Biochemist: What are the two sequences?

Structural biologist: The target is an ABM domain-containing protein from Nocardia, possibly just one domain of it: MSTLTLNVRFAAKPGREAELREVLQEMIEPTLAEHGCLGYELYLHPTDPSRVVLLEEWVDADALAAHFETPHLKQCAAALDDILVEPFQLRRFTEI

The starting design is a 93-residue minibinder: SSAVIYMLVVQGLDNAYRAGKPLDLERAKRYADEFEEENPDETKLVDLIYEFLELYERIQEDGFNVAAYADEYNELYDAIQEEYRKFFRRKNQ

Co-folded model of the target and the binder:
Amino acid sequence: MSTLTLNVRFAAKPGREAELREVLQEMIEPTLAEHGCLGYELYLHPTDPSRVVLLEEWVDADALAAHFETPHLKQCAAALDDILVEPFQLRRFTEI
Amino acid sequence: SSAVIYMLVVQGLDNAYRAGKPLDLERAKRYADEFEEENPDETKLVDLIYEFLELYERIQEDGFNVAAYADEYNELYDAIQEEYRKFFRRKNQ
């Protein structure tokens, strides 16, 4: 059994960059409080304010499945519908 | 509900599929129905969404043999992602 690492890339519509950052920042505290969340870090692109990355670490697939059911994730997803210029891009990795 | 919420449902199904766990297909269908109601003109994307759900049903009934479905799964997943990108472009016009 190994941890899951997620790399999730977001791109904001022009003029919605600060809003994207705020919506994702609001996810940090409640997500870190979830059982099985080992890391949840938000990173900004140094020169392109429209691009944001979340680096997440989860103890296992069950923890991640529970995360997908939380009210705070559903609320974030609803807000992102009008903020994103393109669909988020999520990649999953496991340690060997 | 929105396209982003449905894509999270798809990611959750993908997570369960890779872990060999039971799939919450009733929940996924409810979100797909809601997406269709909210986006009645997005017939191609809606058709792919339901096709993906039917694939998940087959995979679950066949005991979660990931290797047996890998090509079909990845092809359909890629098709949904492409139509989802087109949907976002249409929303931005």

All structures and changes in binding here are computed from modelled interfaces, not measured.

Biochemist: And the site?

Structural biologist: It spans the target's helical residues from Ala61 to Asp81 and the loop from Leu84 to Phe88, plus Lys13 and Arg92. The binder lays helix 1 across hydrophobic side chains such as the target's Phe68, Leu73 and Phe88, while helix 4 meets the loop.

Biochemist: What do A3T and Q11G do in helix 1?

Structural biologist: They come out far ahead in the prediction, and this variant becomes the parent. Ala3 offers only a backbone hydrogen bond to the target's Asp81. Thr3 keeps it, adds another, and nestles against the target's Ala77 and Phe88, plausibly because threonine has both a hydroxyl and a methyl. Gly11 gives up most of the glutamine's packing. Neither mutation can be credited alone.

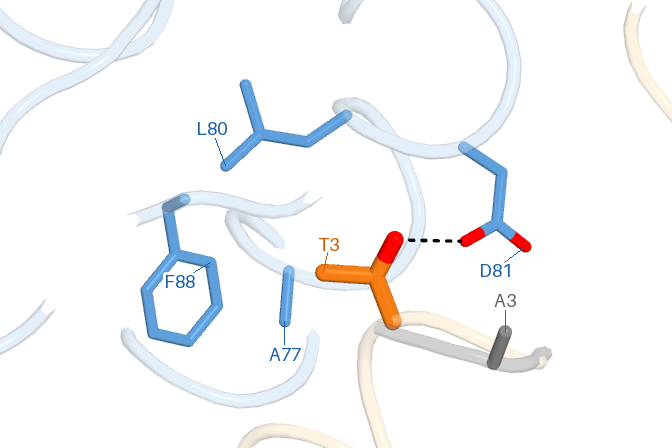
A3T beside target Ala77, Leu80, Asp81 and Phe88, with the old side chain gray, the new one orange and target residues blue. Here and below, any dashes link polar atoms that lie close in one sampled model; only those that persist from model to model count as bonds in the text.

Biochemist: What about V10A with D24L?

Structural biologist: The pair is predicted to be strongly deleterious. Val10 in helix 1 rests against the target's Phe88, which alanine no longer reaches. Leu24 removes a loop charge near the target's like-charged Glu69 but finds no partner. I suspect the lost packing.

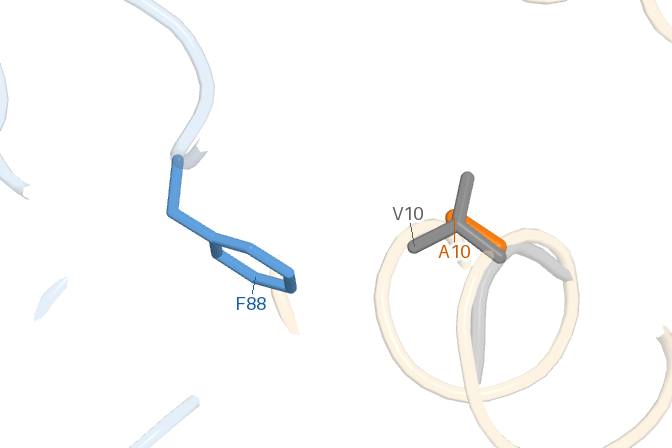
V10A next to target Phe88.

Biochemist: And F88R with N92E, in helix 4?

Structural biologist: They are expected to reduce affinity sharply, and the model cannot place this binder reliably. In the parent, the binder's Phe88 covers target residues Leu84 to Pro87, and its Asn92 hydrogen-bonds to the target's Lys13. Swapping a broad ring for a charge may remove an anchor, though the new contacts are unknown.

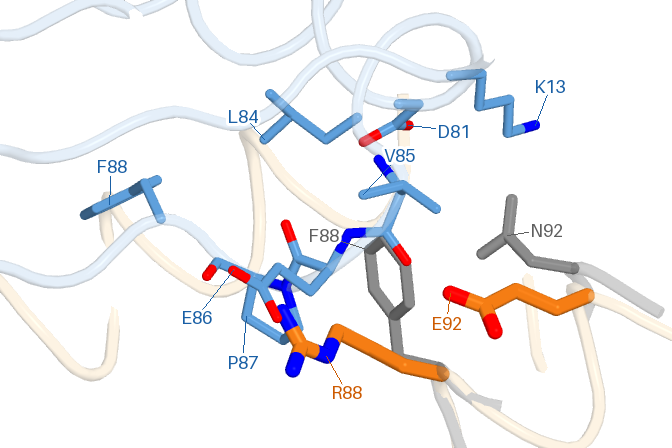
F88R and N92E laid onto the parent's pose, near target Lys13, Asp81 and Leu84 to Phe88.

Biochemist: How do S2N and G12Q fare?

Structural biologist: This variant comes out ahead in the prediction and is the new parent. Asn2 keeps serine's backbone hydrogen bond to the target's Asp81. Gly12 only grazes the target's Phe68, whereas Gln12 lies against Phe68 and Ala65 and hydrogen-bonds to Glu69 and the Ala65 backbone. Filling that gap is the likelier cause, although the binder's Tyr6 loses its contacts meanwhile.

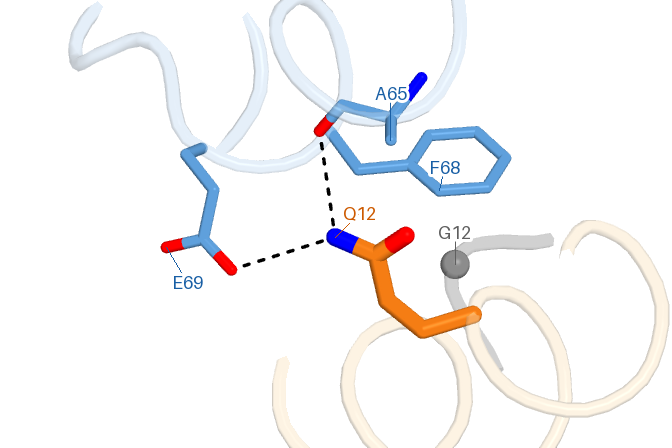
G12Q with target Ala65, Phe68 and Glu69.

Biochemist: Suppose we take R27A and Y84F?

Structural biologist: They are predicted to be deleterious. Ala27 in helix 2 forfeits arginine's salt bridge to the target's Glu69, while also removing a like charge near Lys74. The binder's Phe84 touches the target's Pro87 less than tyrosine does. Either loss could matter.

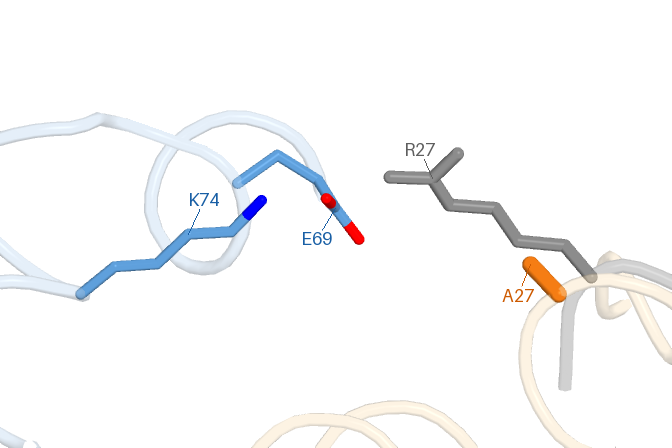
R27A near target Glu69 and Lys74.

Biochemist: What happens with V4Q and R18D?

Structural biologist: The variant falls far behind in the prediction. Val4 fits against the target's Lys74, Ala77 and Ala78; glutamine loses both alanines and bonds to the Phe68 backbone instead. Asp18 gains a salt bridge to the target's Arg92, but the binder's first two residues lose their bonds to Asp81. A polar side chain may unseat this end of helix 1.

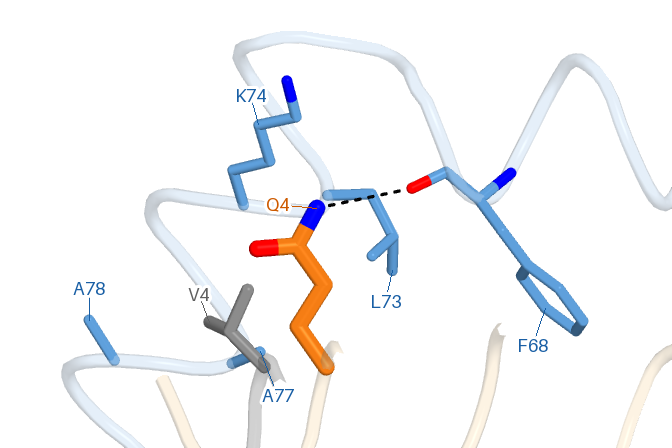
V4Q among target Phe68, Leu73, Lys74, Ala77 and Ala78.

Biochemist: And N15D with R85D?

Structural biologist: A large drop in affinity is expected. The binder's Asn15 contacts the target's Ala61 and Leu64 and hydrogen-bonds to Arg92 and the Ala61 backbone. Aspartate forms a salt bridge with Arg92 but loses Ala61 and Leu64, perhaps because it cannot donate a hydrogen bond. Binder position 85 stays peripheral. The pose shifts, again breaking bonds to the target's Asp81.

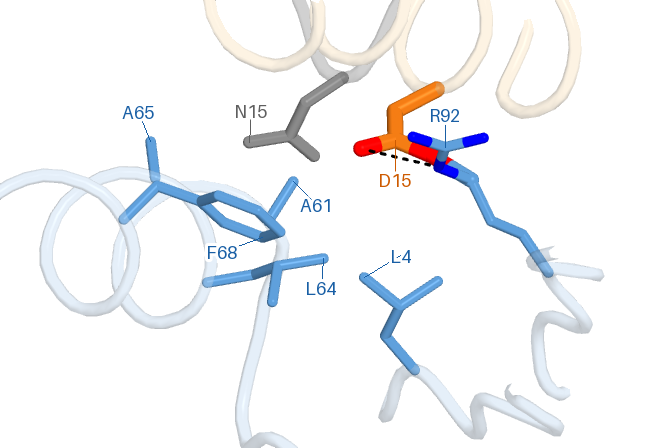
N15D with target Leu4, Ala61, Leu64, Ala65, Phe68 and Arg92.

Biochemist: What of R18W and N92Q?

Structural biologist: They come out behind in the prediction. Trp18 has less contact with the target's Arg92 than arginine does, while the binder's Gln92 trades packing for a hydrogen bond with the target's Lys13. Elsewhere the binder's Val4 loses its packing, which may outweigh that bond.

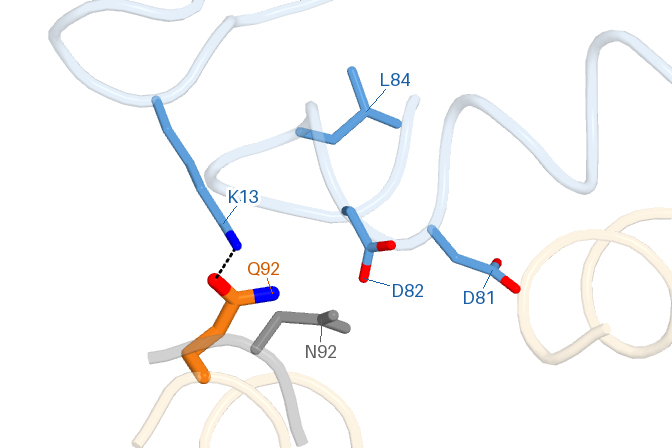
N92Q near target Lys13, Asp81, Asp82 and Leu84.

Biochemist: What does Y6R do by itself?

Structural biologist: It is expected to enhance affinity, so it joins the parent. Tyr6 in helix 1 has no lasting contact in the previous parent, whereas Arg6 hydrogen-bonds to the backbone of the target's Phe88. Tyrosine makes that bond in some other variants, so the long, flexible arginine may simply reach it more readily.

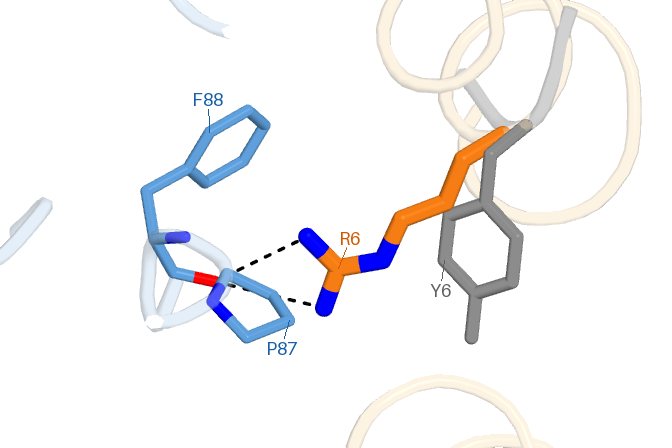
Y6R beside target Pro87 and Phe88.

Biochemist: How about A19S with R85A?

Structural biologist: That combination is predicted to be deleterious. Binder residue 19, at the rim in helix 1, skims the target's Ala61 and Arg92 either way, and residue 85 likewise skims Pro87. The contacts don't explain the result.

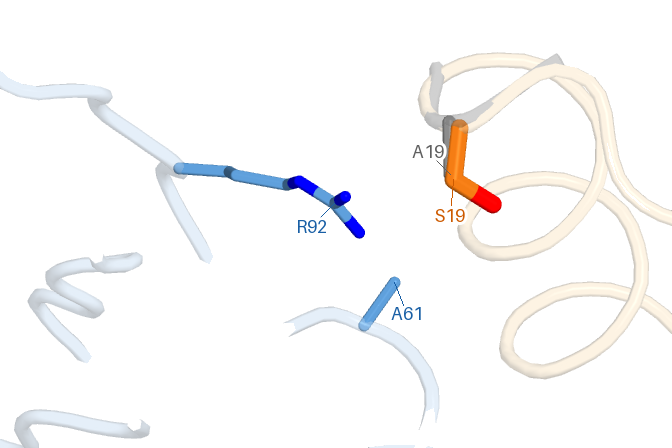
A19S near target Ala61 and Arg92.

Biochemist: And A19S with Y50R?

Structural biologist: This too comes out behind in the prediction. Ser19 gains nothing, and binder position 50 in helix 3 engages the target with neither side chain. Serine favors helices less than alanine does, which could explain both results, but A19S never appears alone.

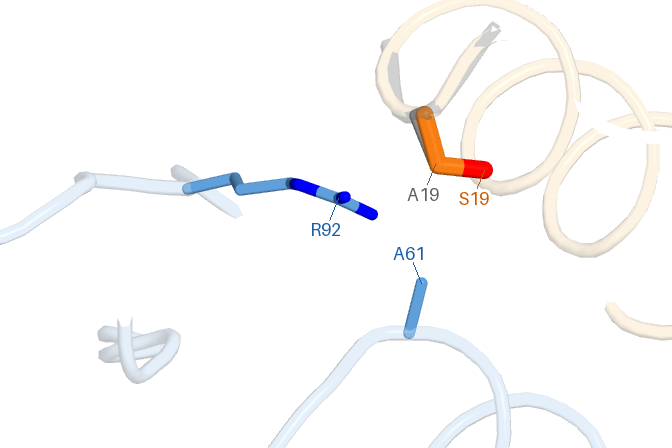
A19S, from the variant carrying Y50R, with target Ala61 and Arg92.

Biochemist: What about M7V and N15Y?

Structural biologist: They are expected to reduce affinity greatly. The binder's Met7 reaches the target's Phe68, Leu73 and Phe88, and the shorter valine holds none of them. Tyr15 leans on the target's Arg92 but loses asparagine's hydrogen bonds. Both the hydrophobic center and a polar anchor seem to suffer.

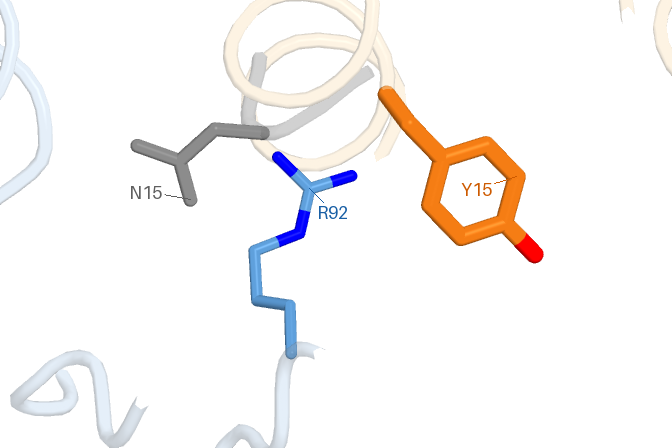
N15Y beside target Arg92, with the old binder laid onto the new pose.

Biochemist: Does K29R matter?

Structural biologist: It is predicted to be neutral, and the parent stays. This helix 2 position keeps its charge, and neither side chain engages the target.

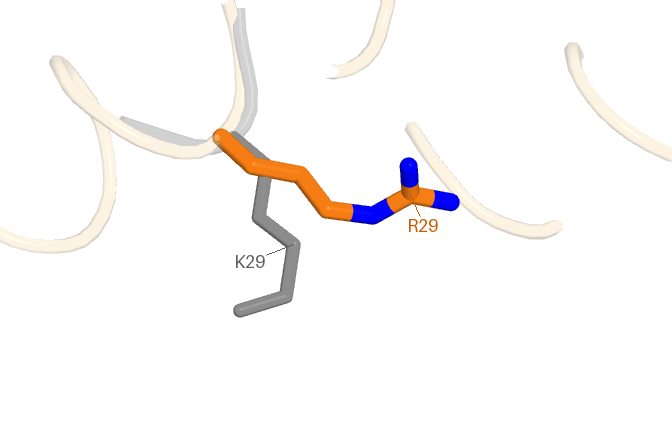
K29R, with no target residue close enough to draw.

Biochemist: And K21Y with R85W?

Structural biologist: The prediction puts them far behind. Lys21, in a binder loop, forms a salt bridge with the target's Asp62, which tyrosine trades for contact with Ala61. Trp85 gains packing against the target's Glu86, Pro87 and Gln89, but the binder's Gln12, Phe88 and Asn92 all lose contacts. The added bulk may disturb the fit.

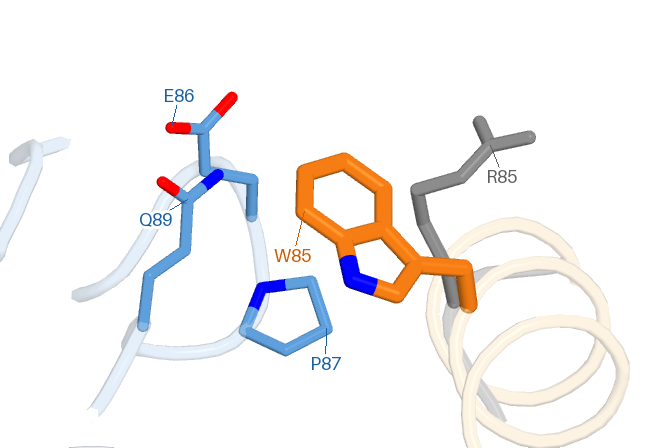
R85W against target Glu86, Pro87 and Gln89.

Biochemist: What comes of N2E and Q12T?

Structural biologist: They are predicted to be severely deleterious, with no trustworthy placement of the binder. Asn2 and Gln12 tie the parent to the target's Asp81, Ala65 and Glu69. Glu2 might repel Asp81, and Thr12 may be too short for glutamine's bonds, but both ideas are conjecture.

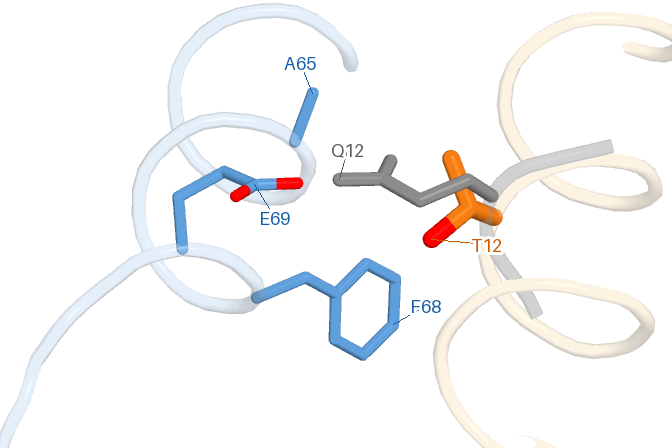
Q12T with target Ala65, Phe68 and Glu69.

Biochemist: And Y77H?

Structural biologist: It comes out level with the parent in the prediction and is not kept. Neither ring at this helix 4 position has a stable contact with the target.

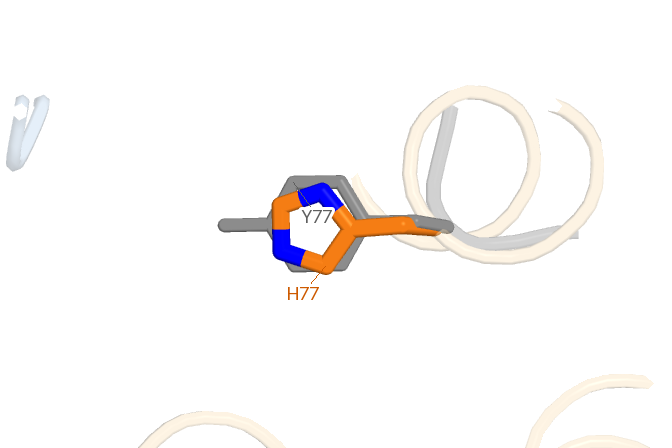
Y77H, with no target residue near enough to show.

Biochemist: What about L8I with R85K?

Structural biologist: They are expected to reduce affinity. Leu8 in helix 1 sits against the target's Phe68; isoleucine only brushes it, and the binder's Met7 slips from that ring toward Ala77. Lys85 is as marginal as arginine. Branching nearer the backbone may fit poorly at position 8.

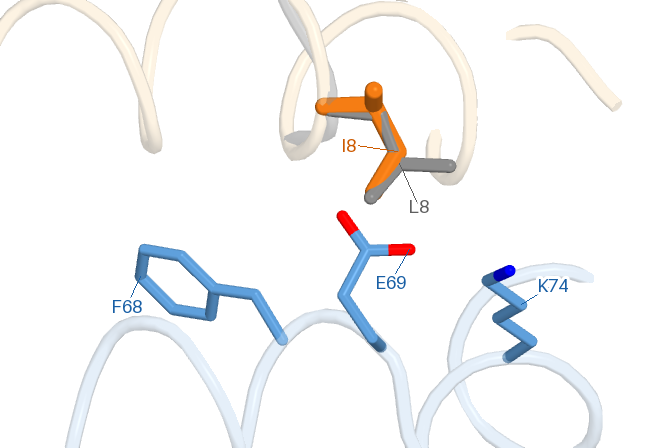
L8I near target Phe68, Glu69 and Lys74.

Biochemist: Which design is best overall?

Structural biologist: The parent carrying S2N, A3T, Y6R, Q11G and G12Q, which comes out far ahead of the start in the prediction, with a confidently modelled interface: SNTVIRMLVVGQLDNAYRAGKPLDLERAKRYADEFEEENPDETKLVDLIYEFLELYERIQEDGFNVAAYADEYNELYDAIQEEYRKFFRRKNQ

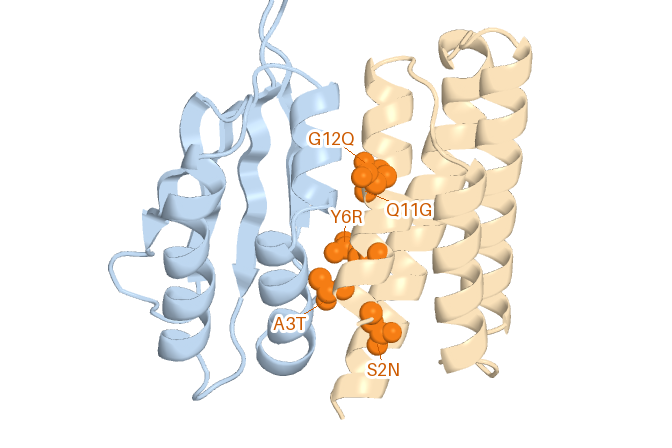
The final complex, with the target pale blue, the binder pale orange and side chains that differ from the start as orange spheres.

Biochemist: So what does this target want from a binder?

Structural biologist: The predictions favor a helix with a hydrophobic center and polar anchors, though paired mutations leave most individual roles inferred. Binder Val4, Met7 and Leu8 cover the patch around the target's Phe68, Leu73 and Ala77, with Val10 also worth keeping. Asn2 and Thr3 hold the target's Asp81, Arg6 reaches its Phe88 backbone, and the amides of Gln12 and Asn15 bond to its Ala65 and Ala61 backbones.

Around that helix, the predictions favor positive binder residues at 21 and 27, facing the target's Asp62 and Glu69, and an aromatic at binder position 88 against the target's loop. They disfavor shortening the central hydrophobic side chains, putting polar or charged groups in place of packing residues, and giving up existing anchors for added bulk or a salt bridge to the target's Arg92.